# Side-chain requirements of a minibinder against a Pedobacter DUF6266 protein

A phenylalanine projected from a helix at the centre of the modelled binding site on the target, a DUF6266 family protein from unclassified Pedobacter. Around it lay a 68-residue minibinder with two helices joined by a loop. Every statement about binding here came from a prediction, and structures and outcomes alike were computed rather than measured.

Target sequence: MGKFSNGIFGNFYGKIGNVVGSSWRGIDYLKSLPKINKNRVPTQAQVEQQHRFALMTDFLAPLRPLLDVGYKNQAKKATAYNVALSENIKNAITGNYPQFLVDFPALSLSSGVLLLPTNLAVAAAAELKVDFSWTDNSGKGKSLKTDNVFTLAFCPELDEVEYTLSEATRENGSLSMTLPAEWDGKEVETYLFMASANGKEVTRTYYGGRITVTA

Starting design: GLDLSGKTRAELEEMAKLYRERIQYMYEYMARQEKHPPGPDALFSREESAEFGQQLLEEHEEIMEALQ

Computed backbone of the complex, before any changes:
Amino acid sequence: MGKFSNGIFGNFYGKIGNVVGSSWRGIDYLKSLPKINKNRVPTQAQVEQQHRFALMTDFLAPLRPLLDVGYKNQAKKATAYNVALSENIKNAITGNYPQFLVDFPALSLSSGVLLLPTNLAVAAAAELKVDFSWTDNSGKGKSLKTDNVFTLAFCPELDEVEYTLSEATRENGSLSMTLPAEWDGKEVETYLFMASANGKEVTRTYYGGRITVTA
Amino acid sequence: GLDLSGKTRAELEEMAKLYRERIQYMYEYMARQEKHPPGPDALFSREESAEFGQQLLEEHEEIMEALQ
């Protein structure tokens, strides 16, 4: 990608000093296409799909590190991010045009059949913490003590995310997230999934509910 | 055309970033459609992809022009 910038530096989209390398290919490609008929009006269904796309791409873009793990096994002909986007557009949008919203209980950061641990719970704790706890059920199905834990806290009011990548394992039985001071008193949506150490197996996404952050 | 009136510079920069993410996705999606024709469950047909992609490009150009 960076070393192989064959198509990027020939882009005519203007002077974009901080463009991520792959976005130059997209701009260049779209500029190369024949101009469309400007008299055509999209159907209501097309407009609604464009709105769903915009909502979900904007929401999922900062979550790529989680999605690369959670959808790795689905990334055959498409990237993990692209699969996650398609699935969540289909299943995790609520409301009616033009007020589409992310359906937080339906959001899926991972797709797989590895078992979640038992007794999963999420609770706010002092000092800006959100504590995840569970009982290690390794030995059931393909679950292993070494399965890695991935967590997300999303603050809708601030439109900000915090997440952890492999900071605990199934056998640890708990993980504590310390959230930014600006989140004191805010509500956050919480999620957890696990993945095997080799990355081949993932759980479904656990929705921990809405938690109020306390100092 | 976008309604960019009243947007701060910071808001326009964030919009430009979000549009570049959408454009990148559409490029990858359209590249996949060249290899594998879209099925009935596809987010967009080939024609819809090209139209929406060019709309995104045009709107991104409007945002970048406002940032000058």

That central residue, target Phe53, was surrounded by binder Arg22, Tyr25, Met26, Phe44 and Phe52. Each round was compared with the working design, the best variant up to that point. Residues below belong to the binder unless assigned to the target.

## The loop and its flanking helices

In round 1, aspartate in place of His36 was predicted to leave binding about unchanged. This loop position stayed against target Lys77 and gained a salt bridge to it, while Gln24 lost some contact with target Ser23. The ion pair may have repaid little more than the cost of shedding water.

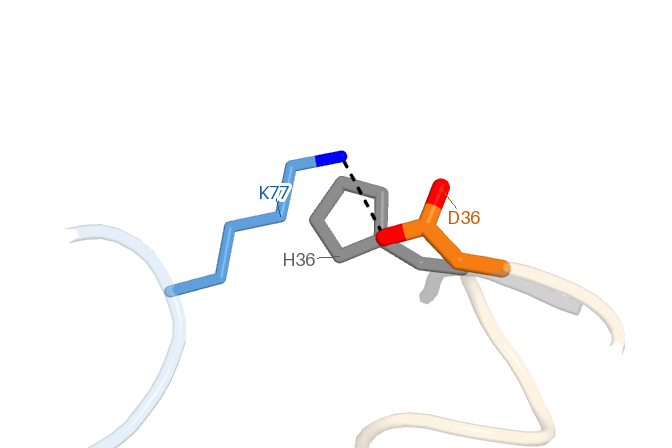
Aspartate (orange) in place of His36 (gray), with target Lys77 in blue. Throughout, dashed lines are the polar contacts of just the one model drawn; the discussion ignores those that don't recur across predictions.

Round 2 put lysine in place of Tyr27, and predicted binding was diminished. The ring on helix 1 had covered target Arg25, Gly26 and Tyr29, whereas lysine reached only the last. The binder shifted and Gln24 lost its contacts with target Ser22 and Ser23, so the cost may have come partly from that rearrangement.

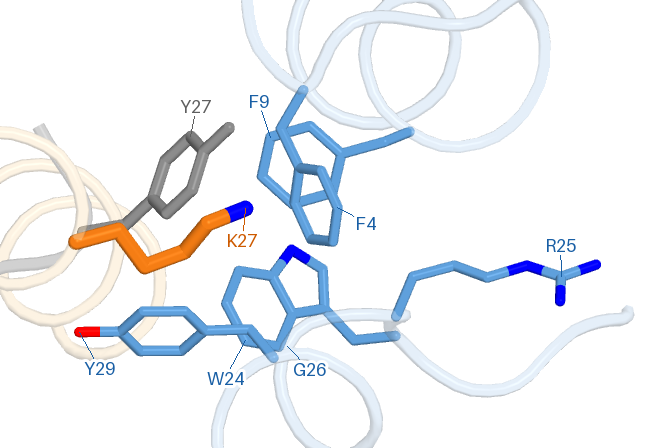
Lysine in place of Tyr27, with target Trp24, Arg25, Gly26 and Tyr29.

Methionine in place of Glu61, in round 3, was expected to come out level with the working design. Glutamate had no steady partner, while methionine reached from helix 2 to target Phe9. In a shifted pose, His60 met the same ring and Glu58 paired with target Lys35. The contacts did not explain why these additions brought no gain.

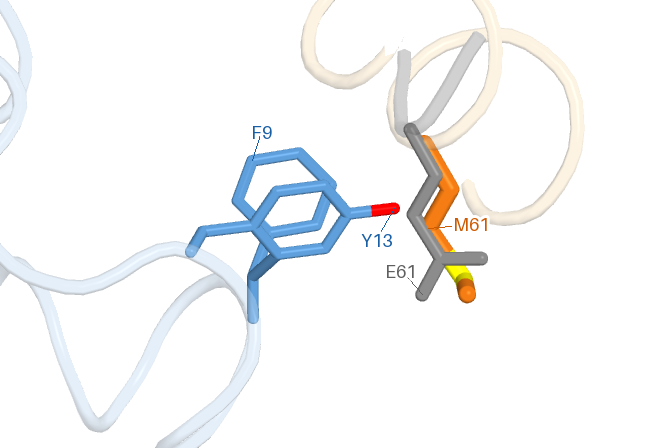
Methionine in place of Glu61, with target Phe9 and Tyr13.

## Helix 1 opposite target Asp58

For predicted binding, histidine in place of Arg22 was very harmful in round 4. Arginine had lain along target Phe53 and Ala54 and formed a salt bridge with target Asp58. The variant could not be placed reliably on the target, plausibly because histidine is shorter and mostly uncharged.

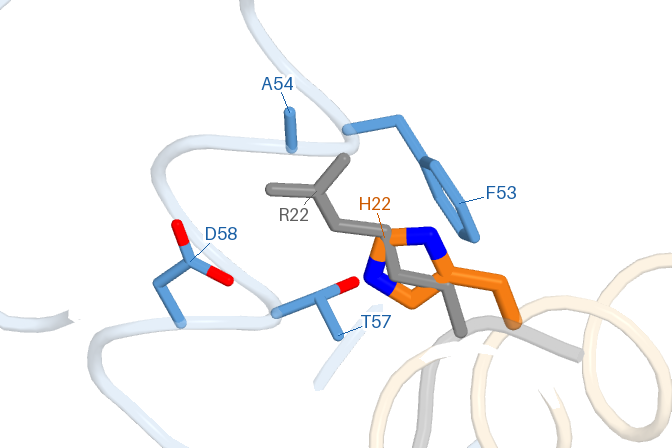
Histidine in place of Arg22, with target Phe53, Ala54, Thr57 and Asp58.

In round 5, tyrosine in place of Leu18 was predicted to make a poorer binder. Both side chains rested against target Asp58, and Gln54 gained a contact with target Ile36, so the contacts offered no clear cause. The larger ring may have fitted less comfortably beside the Arg22 salt bridge.

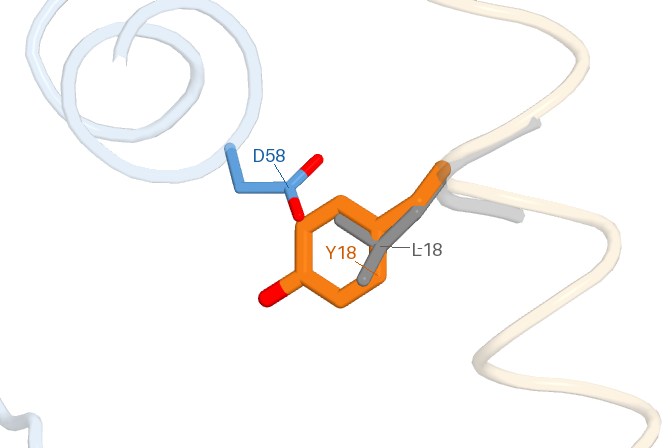
Tyrosine in place of Leu18, with target Asp58.

## The loop, helix 2 and the arginines of helix 1

Round 6 put serine in place of Leu43, and modelled binding was greatly diminished. The loop leucine had nestled against target Ser86 and Ile89 while its backbone hydrogen-bonded to target Gln49. Serine only grazed that glutamine, and Leu18 and Gln24 also lost contacts, suggesting that the hydrophobic side chain helped seat the whole binder.

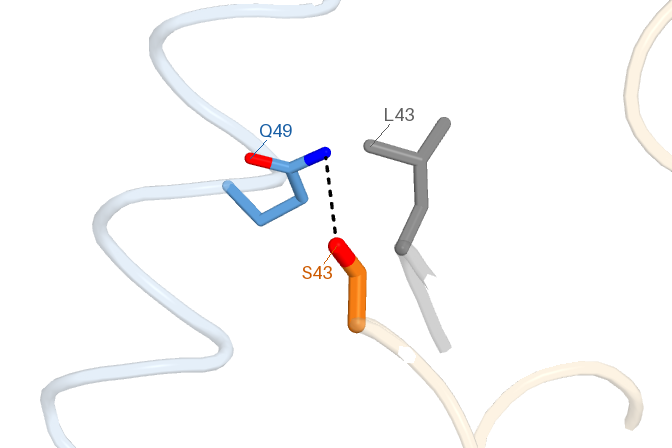
Serine in place of Leu43, with target Gln49 and the earlier binder superimposed on the new pose.

Tyrosine in place of Phe52, in round 7, was computed to finish even with the working design. Either ring lay against target Gln50 and Phe53, so this helix 2 position apparently had room for a hydroxyl but little use for it.

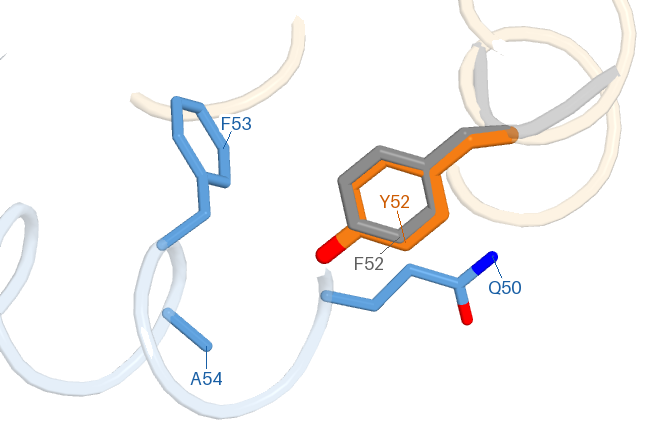
Tyrosine in place of Phe52, with target Gln50, Phe53 and Ala54.

In round 8, tyrosine in place of Arg22 together with alanine in place of Arg32 was severely detrimental to predicted binding. The first arginine had paired with target Asp58 and the second had touched target Ala78. No dependable arrangement emerged for the variant. Loss of the salt bridge was a likely cause, although this round did not separate the substitutions.

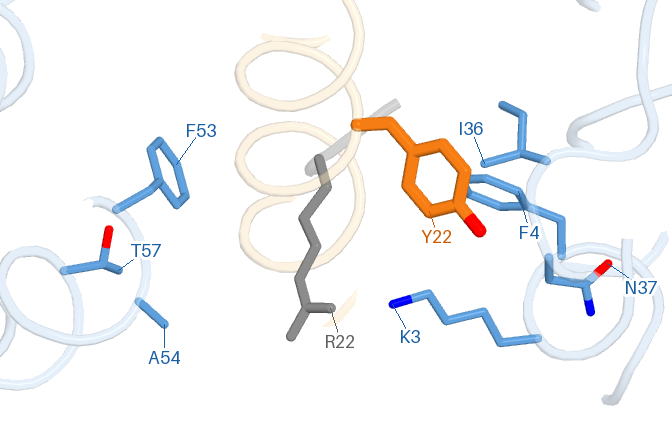
Tyrosine in place of Arg22, with target residues including Phe53, Ala54 and Thr57.

Lysine in place of Glu51 was predicted to leave a weaker binder in round 9. The helix 2 glutamate had contacted target Ile36 and formed a salt bridge with target Arg40. In a shifted pose, lysine kept the first contact and hydrogen-bonded to the arginine's backbone, apparently a poor exchange for complementary charge.

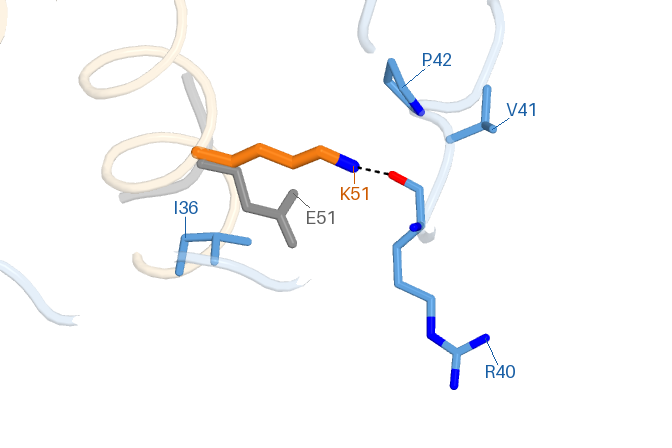
Lysine in place of Glu51, with target Ile36, Arg40, Val41 and Pro42.

Round 10 put tyrosine in place of Glu51, and computed binding was again reduced. The ring lay against target Ile36, Arg40 and Pro42 but could form no salt bridge. Together, the two replacements suggested that negative charge mattered more here than added surface.

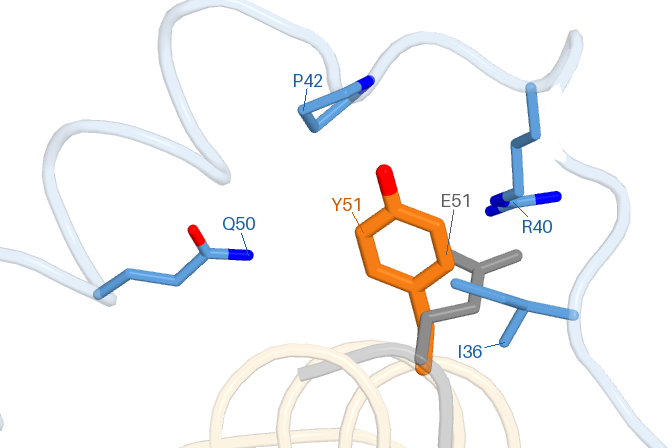
Tyrosine in place of Glu51, with target Ile36, Arg40, Pro42 and Gln50.

## Along the face of helix 1

Isoleucine in place of binder Tyr29, in round 11, was expected to come out ahead of the working design. Tyrosine had made no steady contact, whereas isoleucine lightly touched target Phe53 and Asn82. Met30 gained target Leu30, and Gln24 and Gln54 exchanged some contacts, so the benefit may have reflected a broader settling of the interface. This variant became the working design.

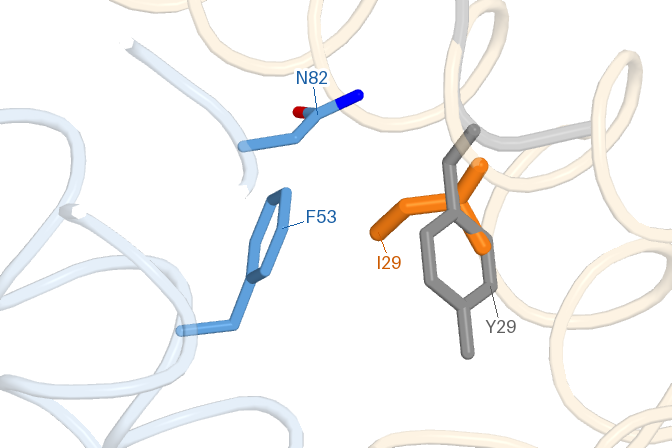
Isoleucine in place of binder Tyr29, with target Phe53 and Asn82.

In round 12, asparagine in place of Glu21 together with alanine in place of Arg32 was beneficial for predicted binding. Glutamate had only skimmed target Thr57 and Ala61, while asparagine hydrogen-bonded to the threonine's backbone. Alanine sat against target Ala78, which arginine had by then merely brushed. Shorter, neutral side chains may have fitted more closely, but neither could be credited alone. Both were carried forward.

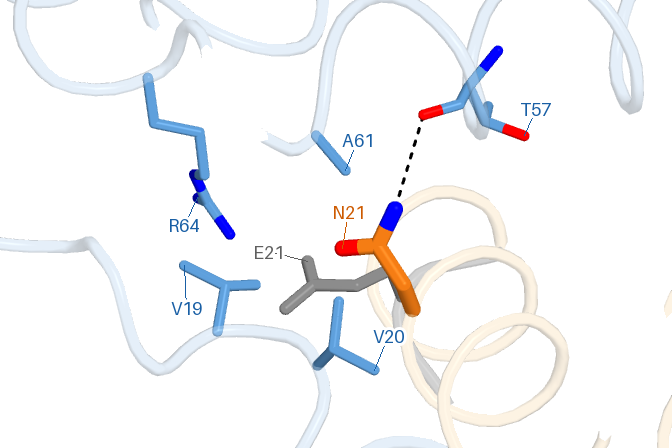
Asparagine in place of Glu21, with target Thr57, Ala61 and Arg64.

Round 13 returned to lysine in place of Tyr27, now predicted to leave binding essentially unchanged. Of the ring's partners, lysine kept only target Gly26. Asn21 and Ile23 lost contacts, but Tyr25 gained a hydrogen bond to target Arg64 and Met30 reached target Leu33, perhaps in compensation. The effect thus seemed to depend on the surrounding sequence, and Tyr27 was retained.

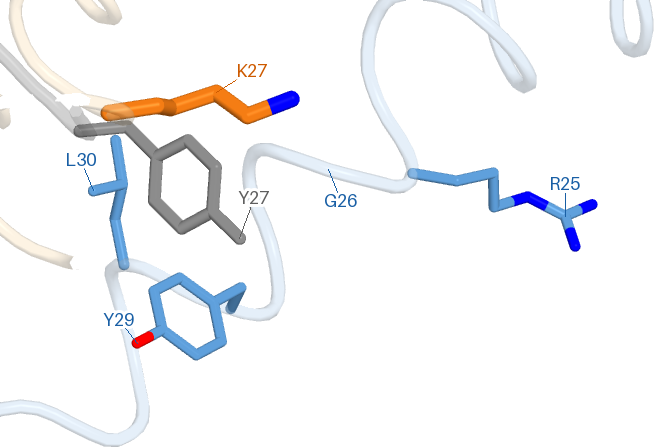
Lysine in place of Tyr27, with target Arg25, Gly26, Tyr29 and Leu30.

Round 14 combined histidine in place of Glu14 with leucine in place of Glu28, and modelled binding was preserved. Position 14 had no steady partner in either form. Glu28 had formed a salt bridge with target Arg64 and a hydrogen bond with target Thr79, whereas leucine only grazed target Thr79 and Asn82. Those polar links appeared dispensable in this pairing, and neither substitution was kept.

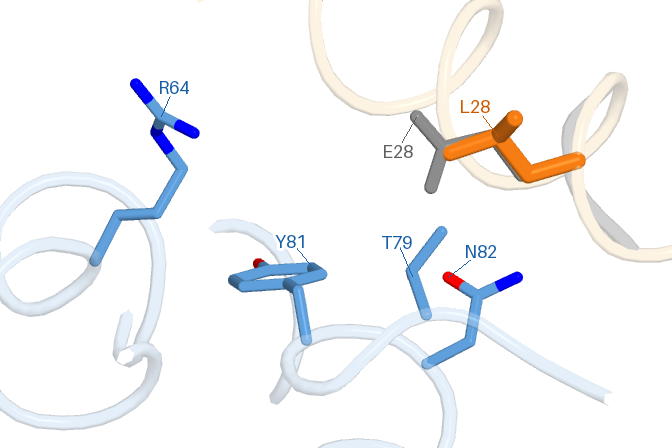
Leucine in place of Glu28, with target Arg64, Thr79, Tyr81 and Asn82.

Tested alone in round 15, tyrosine in place of Arg22 was expected to fall far behind the working design. Arginine had contacted target Ala54 and paired with target Asp58, and without it the binder's position was again uncertain. Every replacement here was consistent with a need for a long, positively charged side chain.

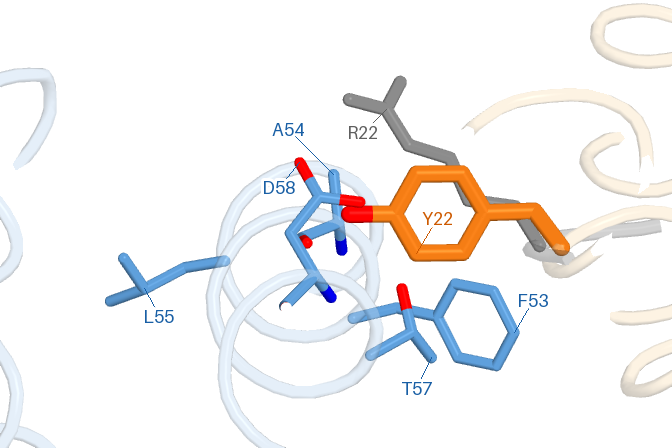
Tyrosine in place of Arg22, superimposed on the earlier design's pose, with target Phe53, Ala54, Thr57 and Asp58.

For predicted binding, alanine in place of Tyr25 was beneficial in round 16. Tyrosine had touched target Phe53, Thr57, Tyr81 and Leu85, and alanine kept only the phenylalanine. Asn21 traded its hydrogen bond for contact with target Ala61, and Gln54 let go of target Ile36. These changes did not explain the gain, though removing the ring may have relieved crowding. The substitution entered the working design.

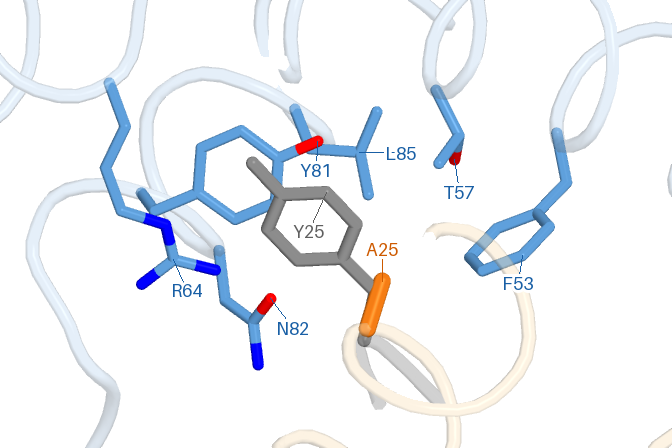
Alanine in place of Tyr25, with target Phe53, Thr57, Tyr81 and Leu85.

In round 17, arginine in place of Ile23 was predicted to leave the binder neither better nor poorer. Isoleucine had rested on target Gly26, Ile27 and Leu30, while arginine found no steady partner, and Arg20 also parted from target Ile27. This patch apparently contributed less than its contacts implied. Ile23 stayed.

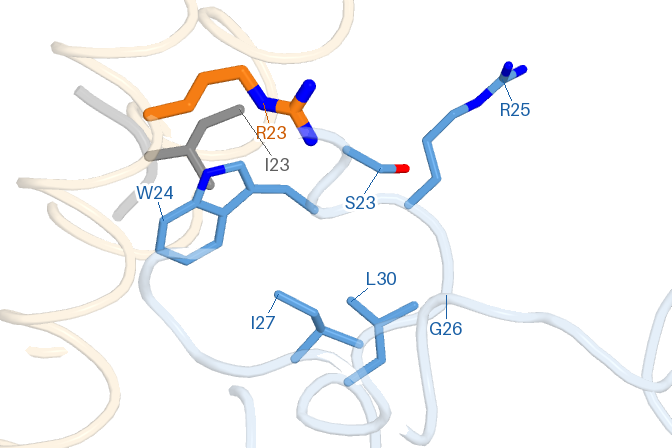
Arginine in place of Ile23, with target Gly26, Ile27 and Leu30.

Round 18 put aspartate in place of Gln24, and computed binding was maintained. Glutamine had lightly touched target Ser22, Ser23 and Gly26, and the shorter aspartate brushed only target Ser23. Arg20 again lost target Ile27. Position 24 was probably too loosely engaged to matter much, and the substitution was not kept.

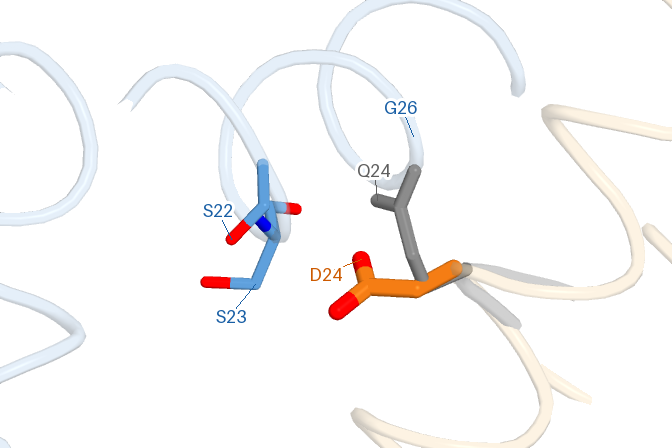
Aspartate in place of Gln24, with target Ser22, Ser23 and Gly26.

## The interface as a whole

The best design overall came from round 16 and carried Asn21, Ala25, Ile29 and Ala32. It was predicted to bind far better than the starting design, and its interface was modelled with confidence.

Final design: GLDLSGKTRAELEEMAKLYRNRIQAMYEIMAAQEKHPPGPDALFSREESAEFGQQLLEEHEEIMEALQ

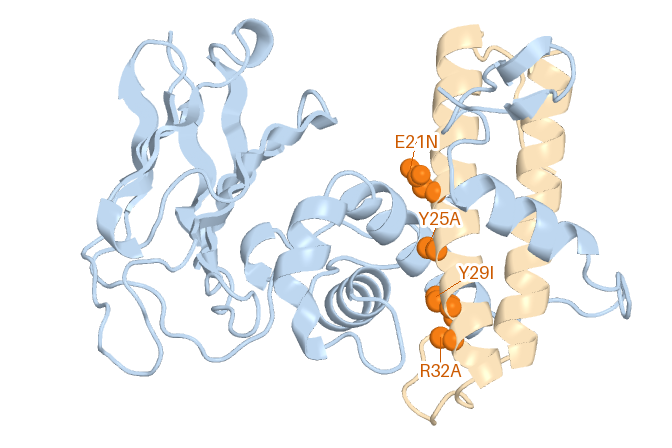
The final complex, with the target in pale blue, the binder in pale orange and the side chains that differ from the start as orange spheres.

Above all, the predictions favored arginine at binder position 22, paired with target Asp58, and a hydrophobic leucine at 43, against target Ser86 and Ile89. They also favored an acidic residue at 51, facing target Arg40, and leucine over tyrosine at 18. Around target Phe53, they preferred compact aliphatic residues at 25 and 29 and accepted phenylalanine or tyrosine at 52. Met26 and Phe44 completed that cluster but were never varied. Asparagine at 21 and alanine at 32 were favored as a pair.

The predictions argued against replacing Arg22, putting a small polar residue at 43, removing or reversing the charge at 51, and keeping bulky tyrosines at 25 and 29. Tyrosine was the safer choice at 27, where lysine was tolerated in only one of two backgrounds. Extra peripheral contacts from positions 36 and 61 brought no predicted advantage.